Interviewer: The target is single-stranded DNA-binding protein: MSLNSITLGGNIGNDMEVRYTQSGKAIGSFPLAVTNGYGDNKRTMWVTCLVFGERAEKLAPHIRKGGKIVVNGRLDVRQYDRNDGTKGTAVEVAVNEFEFMNVNQQGQQQKAPPPQQNNNGNNPPMDFDDDIPF

The starting antibody Fv is: VH: QVQLVQSGAEVKKPGSSVKVSCKASGGESTRYSVHWVRQAPGQGLEWMGEIILIYGFIDYNQRFKGRVTITADESTSTAYMELSSLRSEDTAVYYCARSGLFSTKDIKIIWGQGTLVTVSS VL: DIVMTQTPLSLSVTPGQPASISCRSSQSVVNLNGKNMLHWYLQKPGQSPQLLIYEASNRASGVPDRFSGSGSGTDFTLKISRVEAEDVGVYYCMQALRGRWTFGQGTKLEIK

Designer: All structures and binding effects here are computed, not measured, and may be mistaken.

Interviewer: Numbering runs sequentially along each chain, with H: for heavy, L: for light and no prefix for the target. What does the first step, L:G99→L in CDR-L3, do?

Designer: Predicted affinity falls sharply. The glycine makes a backbone-to-backbone hydrogen bond with G24, while the leucine variant cannot be placed reliably on the target. This close approach may leave no room for a large side chain.

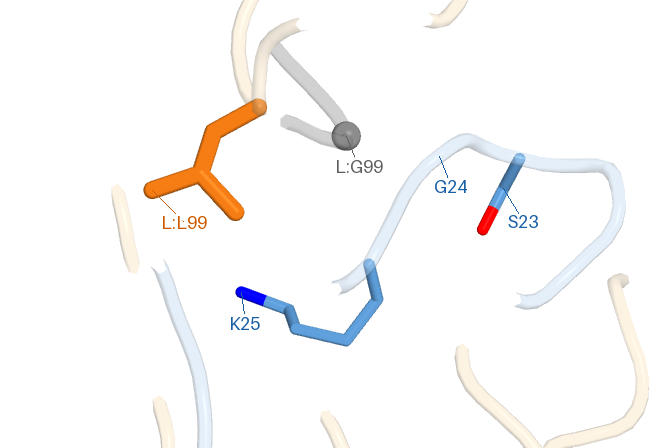
L:G99→L near S23, G24 and K25, with the old side chain gray, the new one orange and target residues blue. In every panel, a dashed line is a polar contact in that particular model; the text goes by what most predictions agree on, which may be fewer bonds.

Interviewer: What about H:L101→D in CDR-H3?

Designer: Predicted binding is essentially unchanged. Leucine rests against T21 and bonds to the Q22 backbone, whereas aspartate only grazes F134. Elsewhere, H:E50 loses its hydrogen bond to S23, but new ones to R74 and Q22 may compensate. The starting design remains the parent.

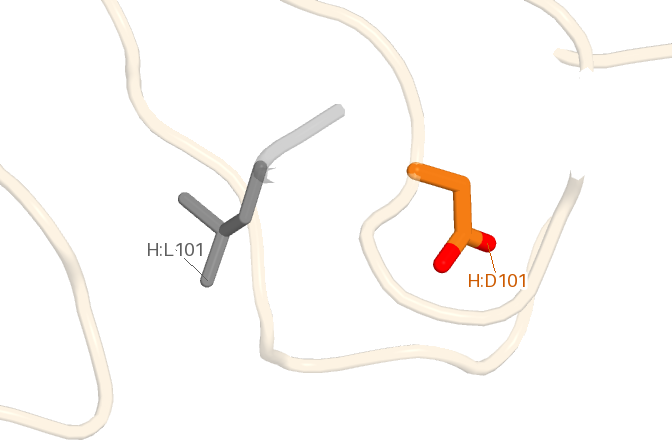
H:L101→D, with the old binder laid onto the new pose.

Interviewer: And H:S99→M + H:L101→A, in the same loop?

Designer: The pair performs about like the parent in silico. Methionine settles against Q22 and S23, which serine hardly reaches, while alanine gives up most of leucine's contact with T21 and Q22. Gain and loss may cancel, and neither mutation is kept.

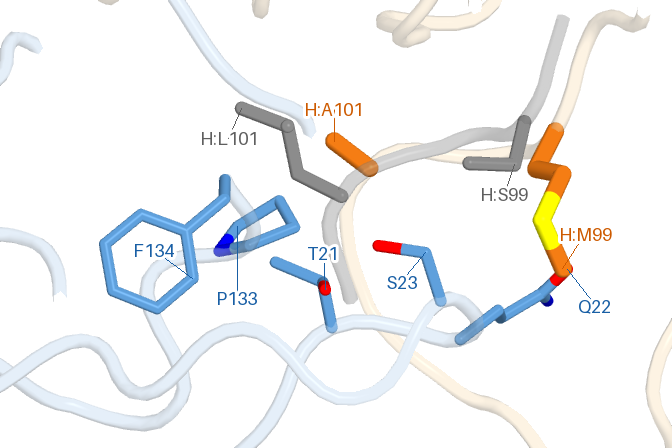
H:S99→M + H:L101→A with T21, Q22, S23, P133 and F134.

Interviewer: How does L:L32→V in CDR-L1 fare?

Designer: Predicted affinity holds about level, so leucine stays. It touches E57 and hydrogen-bonds to Y20 through its backbone. The shorter valine leans on Y20 instead, apparently an even trade.

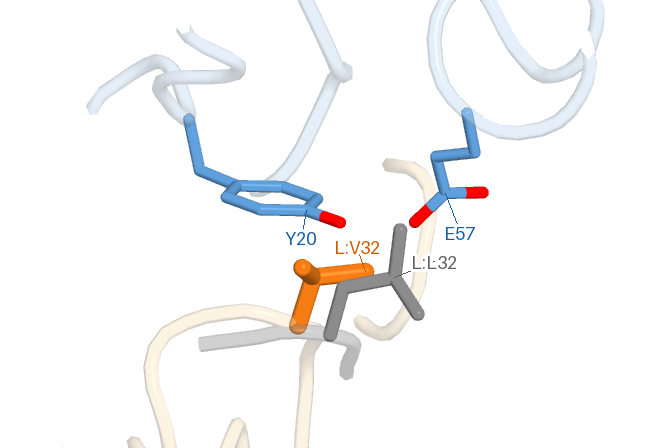
L:L32→V with Y20 and E57.

Interviewer: Next is H:E50→D + L:N31→F, in CDR-H2 and CDR-L1.

Designer: That variant is predicted to bind worse. The shorter aspartate keeps the K25 salt bridge but loses the hydrogen bond to S23. Phenylalanine retains contact with Y20 and adds G24, while neighboring L:N33 comes off Y20. Either mutation could be responsible.

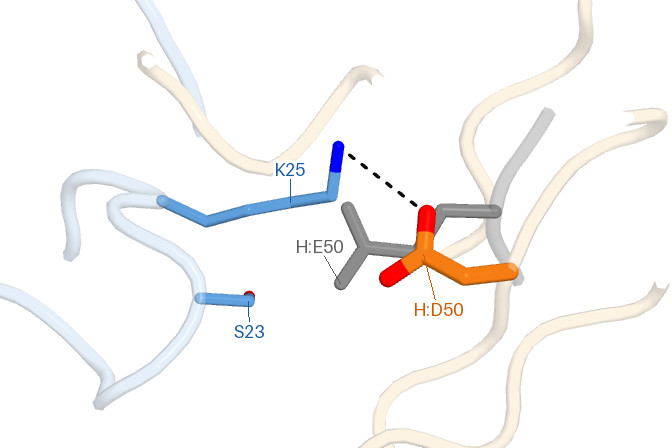
H:E50→D with S23 and K25.

Interviewer: What happens with H:S99→P + L:R100→Y, in the two CDR3 loops?

Designer: It underperforms in silico. Proline adds contact with S23, and tyrosine removes a positive charge near K25 without finding a steady partner. Those changes look harmless, but hydrogen bonds from H:E50 to S23 and L:R98 to K25 disappear. Both also vanish without cost in the second step, so the contacts leave this result unexplained.

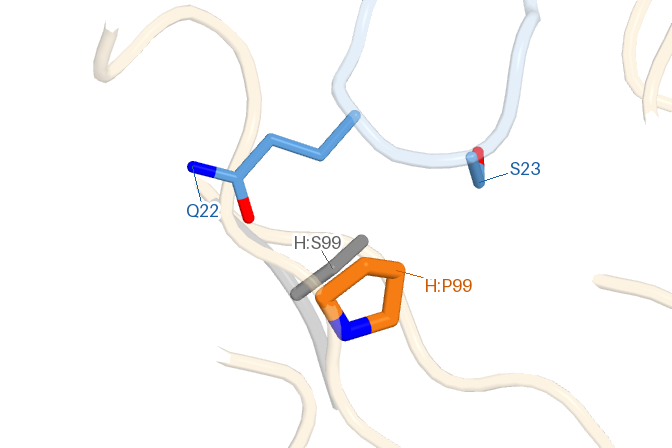
H:S99→P with Q22 and S23.

Interviewer: And H:F57→V + H:D106→G, in CDR-H2 and CDR-H3?

Designer: Predicted binding is improved, and this becomes the parent. Valine keeps the nonpolar contact with F52, while H:I52 takes over the ring's contact with K25. Position H:106 only brushes Q22 with either residue, and H:V2 and H:I110 now meet F134. Smaller side chains may let the surfaces settle together, though neither mutation can be credited alone.

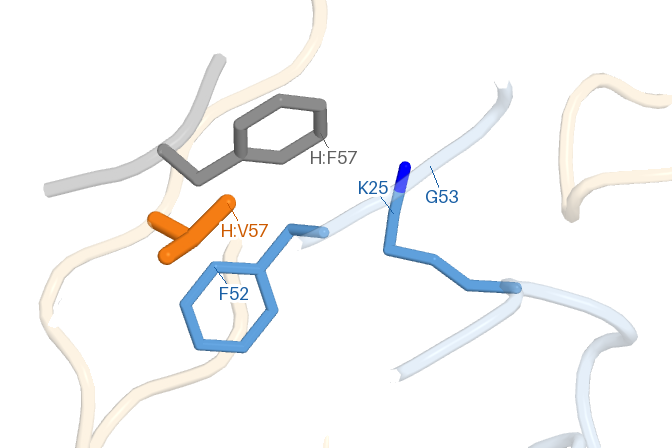
H:F57→V with K25, F52 and G53.

Interviewer: What does H:G100→E do in CDR-H3?

Designer: Predicted affinity rises, and the mutation is carried forward. Both residues hydrogen-bond to Q22 through their backbone. H:S99 gains contact with Q22 and H:V57 with K25, while the new F134 contacts fade and H:I107 leaves Q22. Glutamate shows no new interaction of its own, so perhaps replacing a flexible glycine steadies the loop.

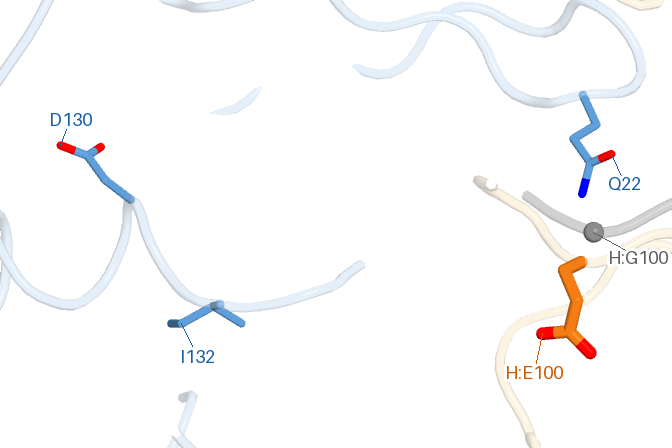
H:G100→E with Q22, D130 and I132.

Interviewer: How about H:Y55→E in CDR-H2?

Designer: It is inferior to the parent by the score. Tyrosine lies against L50 and F52 and hydrogen-bonds to E92. Glutamate merely skims F52 and R74, and H:V57 loses its contacts too. A negative charge probably suits neither this hydrophobic patch nor the acidic E92, despite new salt bridges from H:R31 to D76 and E92.

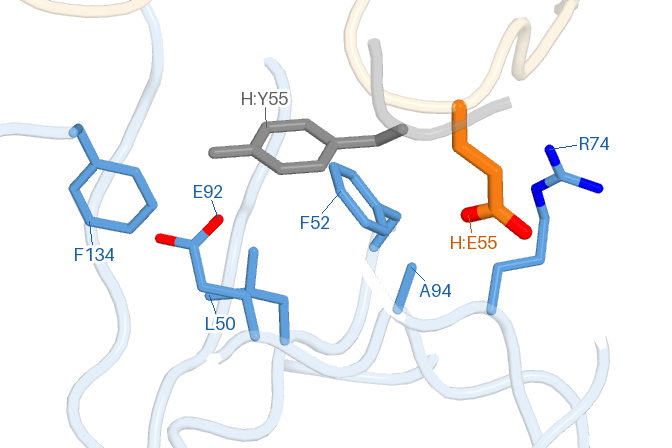
H:Y55→E with L50, F52, R74, E92, A94 and F134.

Interviewer: And L:W101→S in CDR-L3?

Designer: Predicted binding is greatly reduced. Tryptophan both covers S23 and hydrogen-bonds to its backbone, whereas serine makes no lasting contact. H:H35 also loses its bond to S23, and H:S103 leaves Q22. The large ring seems to organize the pocket around this target loop.

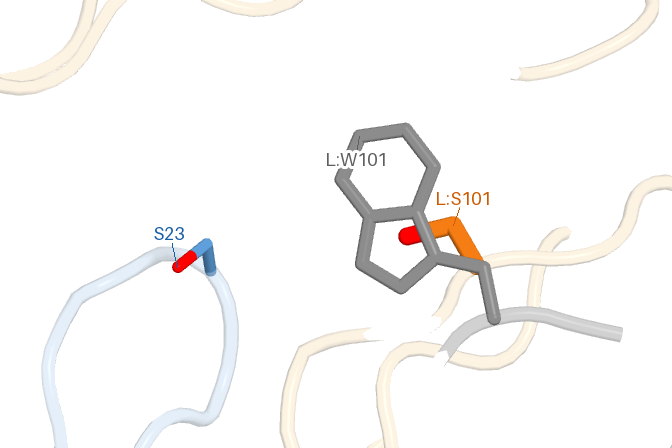
L:W101→S with S23.

Interviewer: What comes of H:L53→P + L:R98→K, in CDR-H2 and CDR-L3?

Designer: The pair outperforms the parent in silico and replaces it. Proline gives up only a faint contact with R74. Lysine preserves the backbone bond to G24 but forms its salt bridge with E54, where arginine uses E57. L:R100 also pairs with E54, H:I52 meets F52, and H:Y55 presses against E92. Better charge pairing or a reseated CDR-H2 could account for the gain.

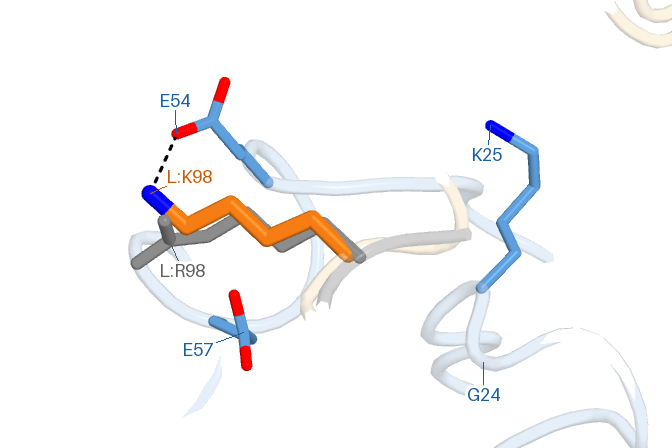
L:R98→K with G24, K25, E54 and E57.

Interviewer: Then H:D59→N + L:N31→Y, in CDR-H2 and CDR-L1?

Designer: This one is predicted to bind far worse. Neutral asparagine loses the salt bridge to K25. Tyrosine keeps contact with Y20 and adds a hydrogen bond to G24, but its neighbors L:L32 and L:N33 lose theirs to Y20 and V18. Lost charge pairing, crowding in CDR-L1 or both may be to blame.

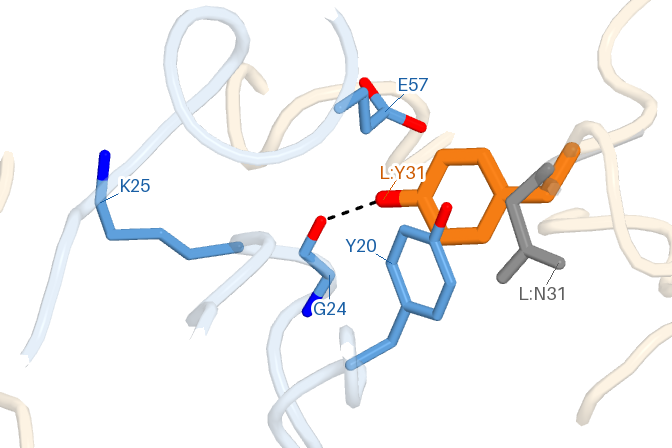
L:N31→Y with Y20, G24, K25 and E57.

Interviewer: What about H:I54→K + H:F102→N, in CDR-H2 and CDR-H3?

Designer: It is roughly equal by the score, and the parent stays. Lysine adds a salt bridge to D76, which isoleucine simply touches. Asparagine trades the ring's broad contact with R19, Y20, T21, I27 and F134 for a backbone hydrogen bond to Q22. The polar gains may offset the lost packing.

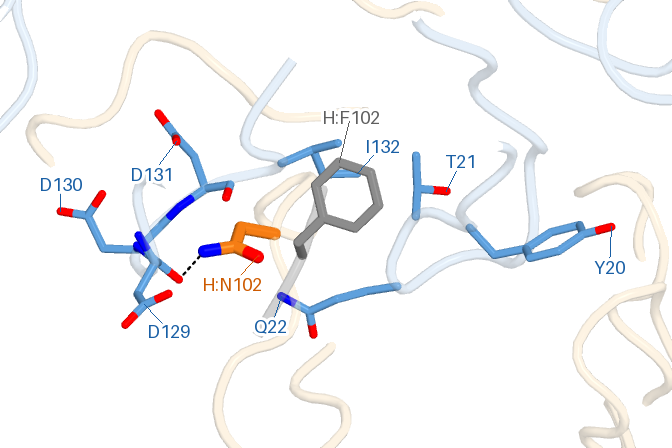
H:F102→N with Y20, T21, Q22 and the stretch from D129 to I132.

Interviewer: How does L:A96→L in CDR-L3 do?

Designer: Predicted affinity hardly moves, so alanine remains. Leucine fits against S23 and G24, which alanine scarcely reaches. There seems to be room here, but little reward for laying a hydrophobic group on a polar loop.

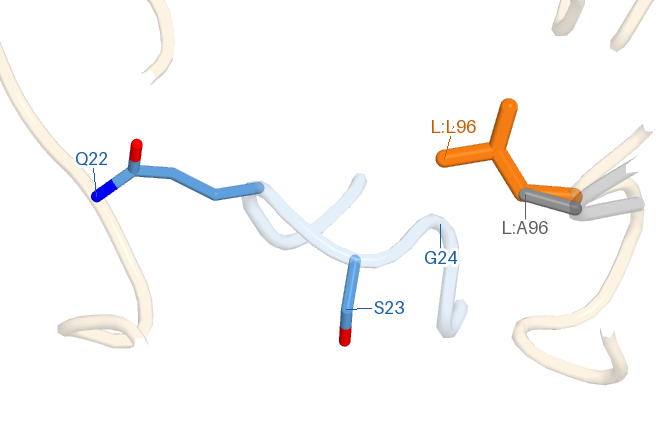
L:A96→L with Q22, S23 and G24.

Interviewer: And H:E100→N in CDR-H3?

Designer: Predicted binding is about the same, and glutamate stays. Asparagine keeps the backbone bond to Q22 and adds hydrogen bonds to D130 and D131, while H:R31 and H:F102 let go of F134. This suggests that glutamate's advantage over glycine does not depend on its charge.

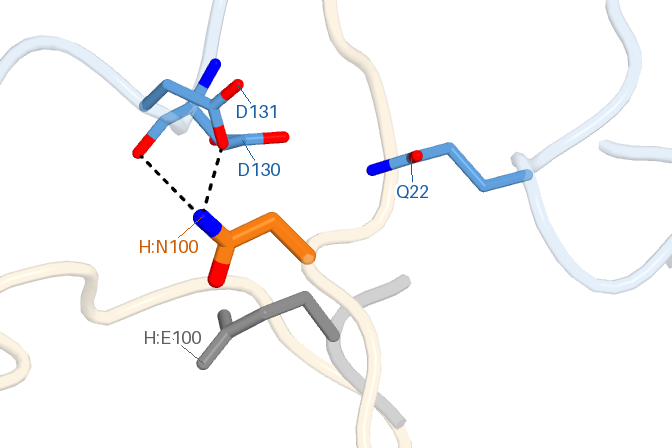
H:E100→N with Q22, D130 and D131.

Interviewer: Which design ranks highest overall?

Designer: The one carrying H:L53→P + H:F57→V + H:G100→E + H:D106→G + L:R98→K. It is predicted to bind far better than the start, with a confidently modelled interface.

Its sequence is: VH: QVQLVQSGAEVKKPGSSVKVSCKASGGESTRYSVHWVRQAPGQGLEWMGEIIPIYGVIDYNQRFKGRVTITADESTSTAYMELSSLRSEDTAVYYCARSELFSTKGIKIIWGQGTLVTVSS VL: DIVMTQTPLSLSVTPGQPASISCRSSQSVVNLNGKNMLHWYLQKPGQSPQLLIYEASNRASGVPDRFSGSGSGTDFTLKISRVEAEDVGVYYCMQALKGRWTFGQGTKLEIK

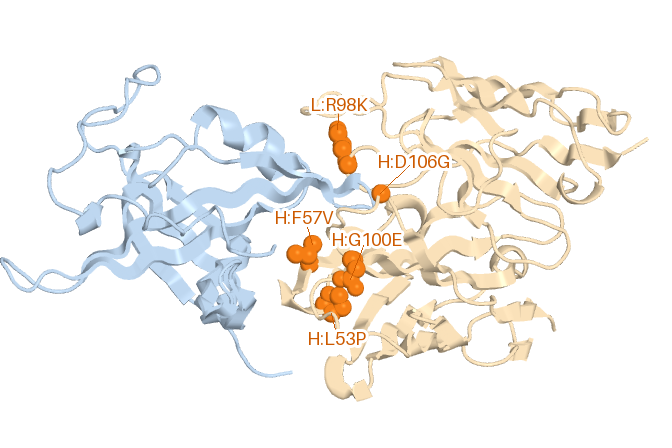
The whole final complex, with the target pale blue, the binder pale orange and side chains that differ from the start as orange spheres.

Interviewer: What does this target want from a binder?

Designer: The predictions favor a close fit around Q22 to K25, above all tiny L:G99 against G24 and large, aromatic L:W101 over S23. They also favor an aromatic H:Y55 on the L50 and F52 patch, and glutamate or asparagine over glycine at H:100.

Paired mutations give less certain support to acidic H:E50 and H:D59 beside K25, a compact hydrophobic H:V57 on F52, basic L:K98 and L:R100 near E54, and a small polar L:N31 by Y20. Positions H:101, L:32 and L:96 appear more forgiving.

The predictions argue against bulk at L:99, a small residue at L:101 and an acid at H:55. More tentatively, they discourage neutralizing H:D59 or placing an aromatic ring at L:31.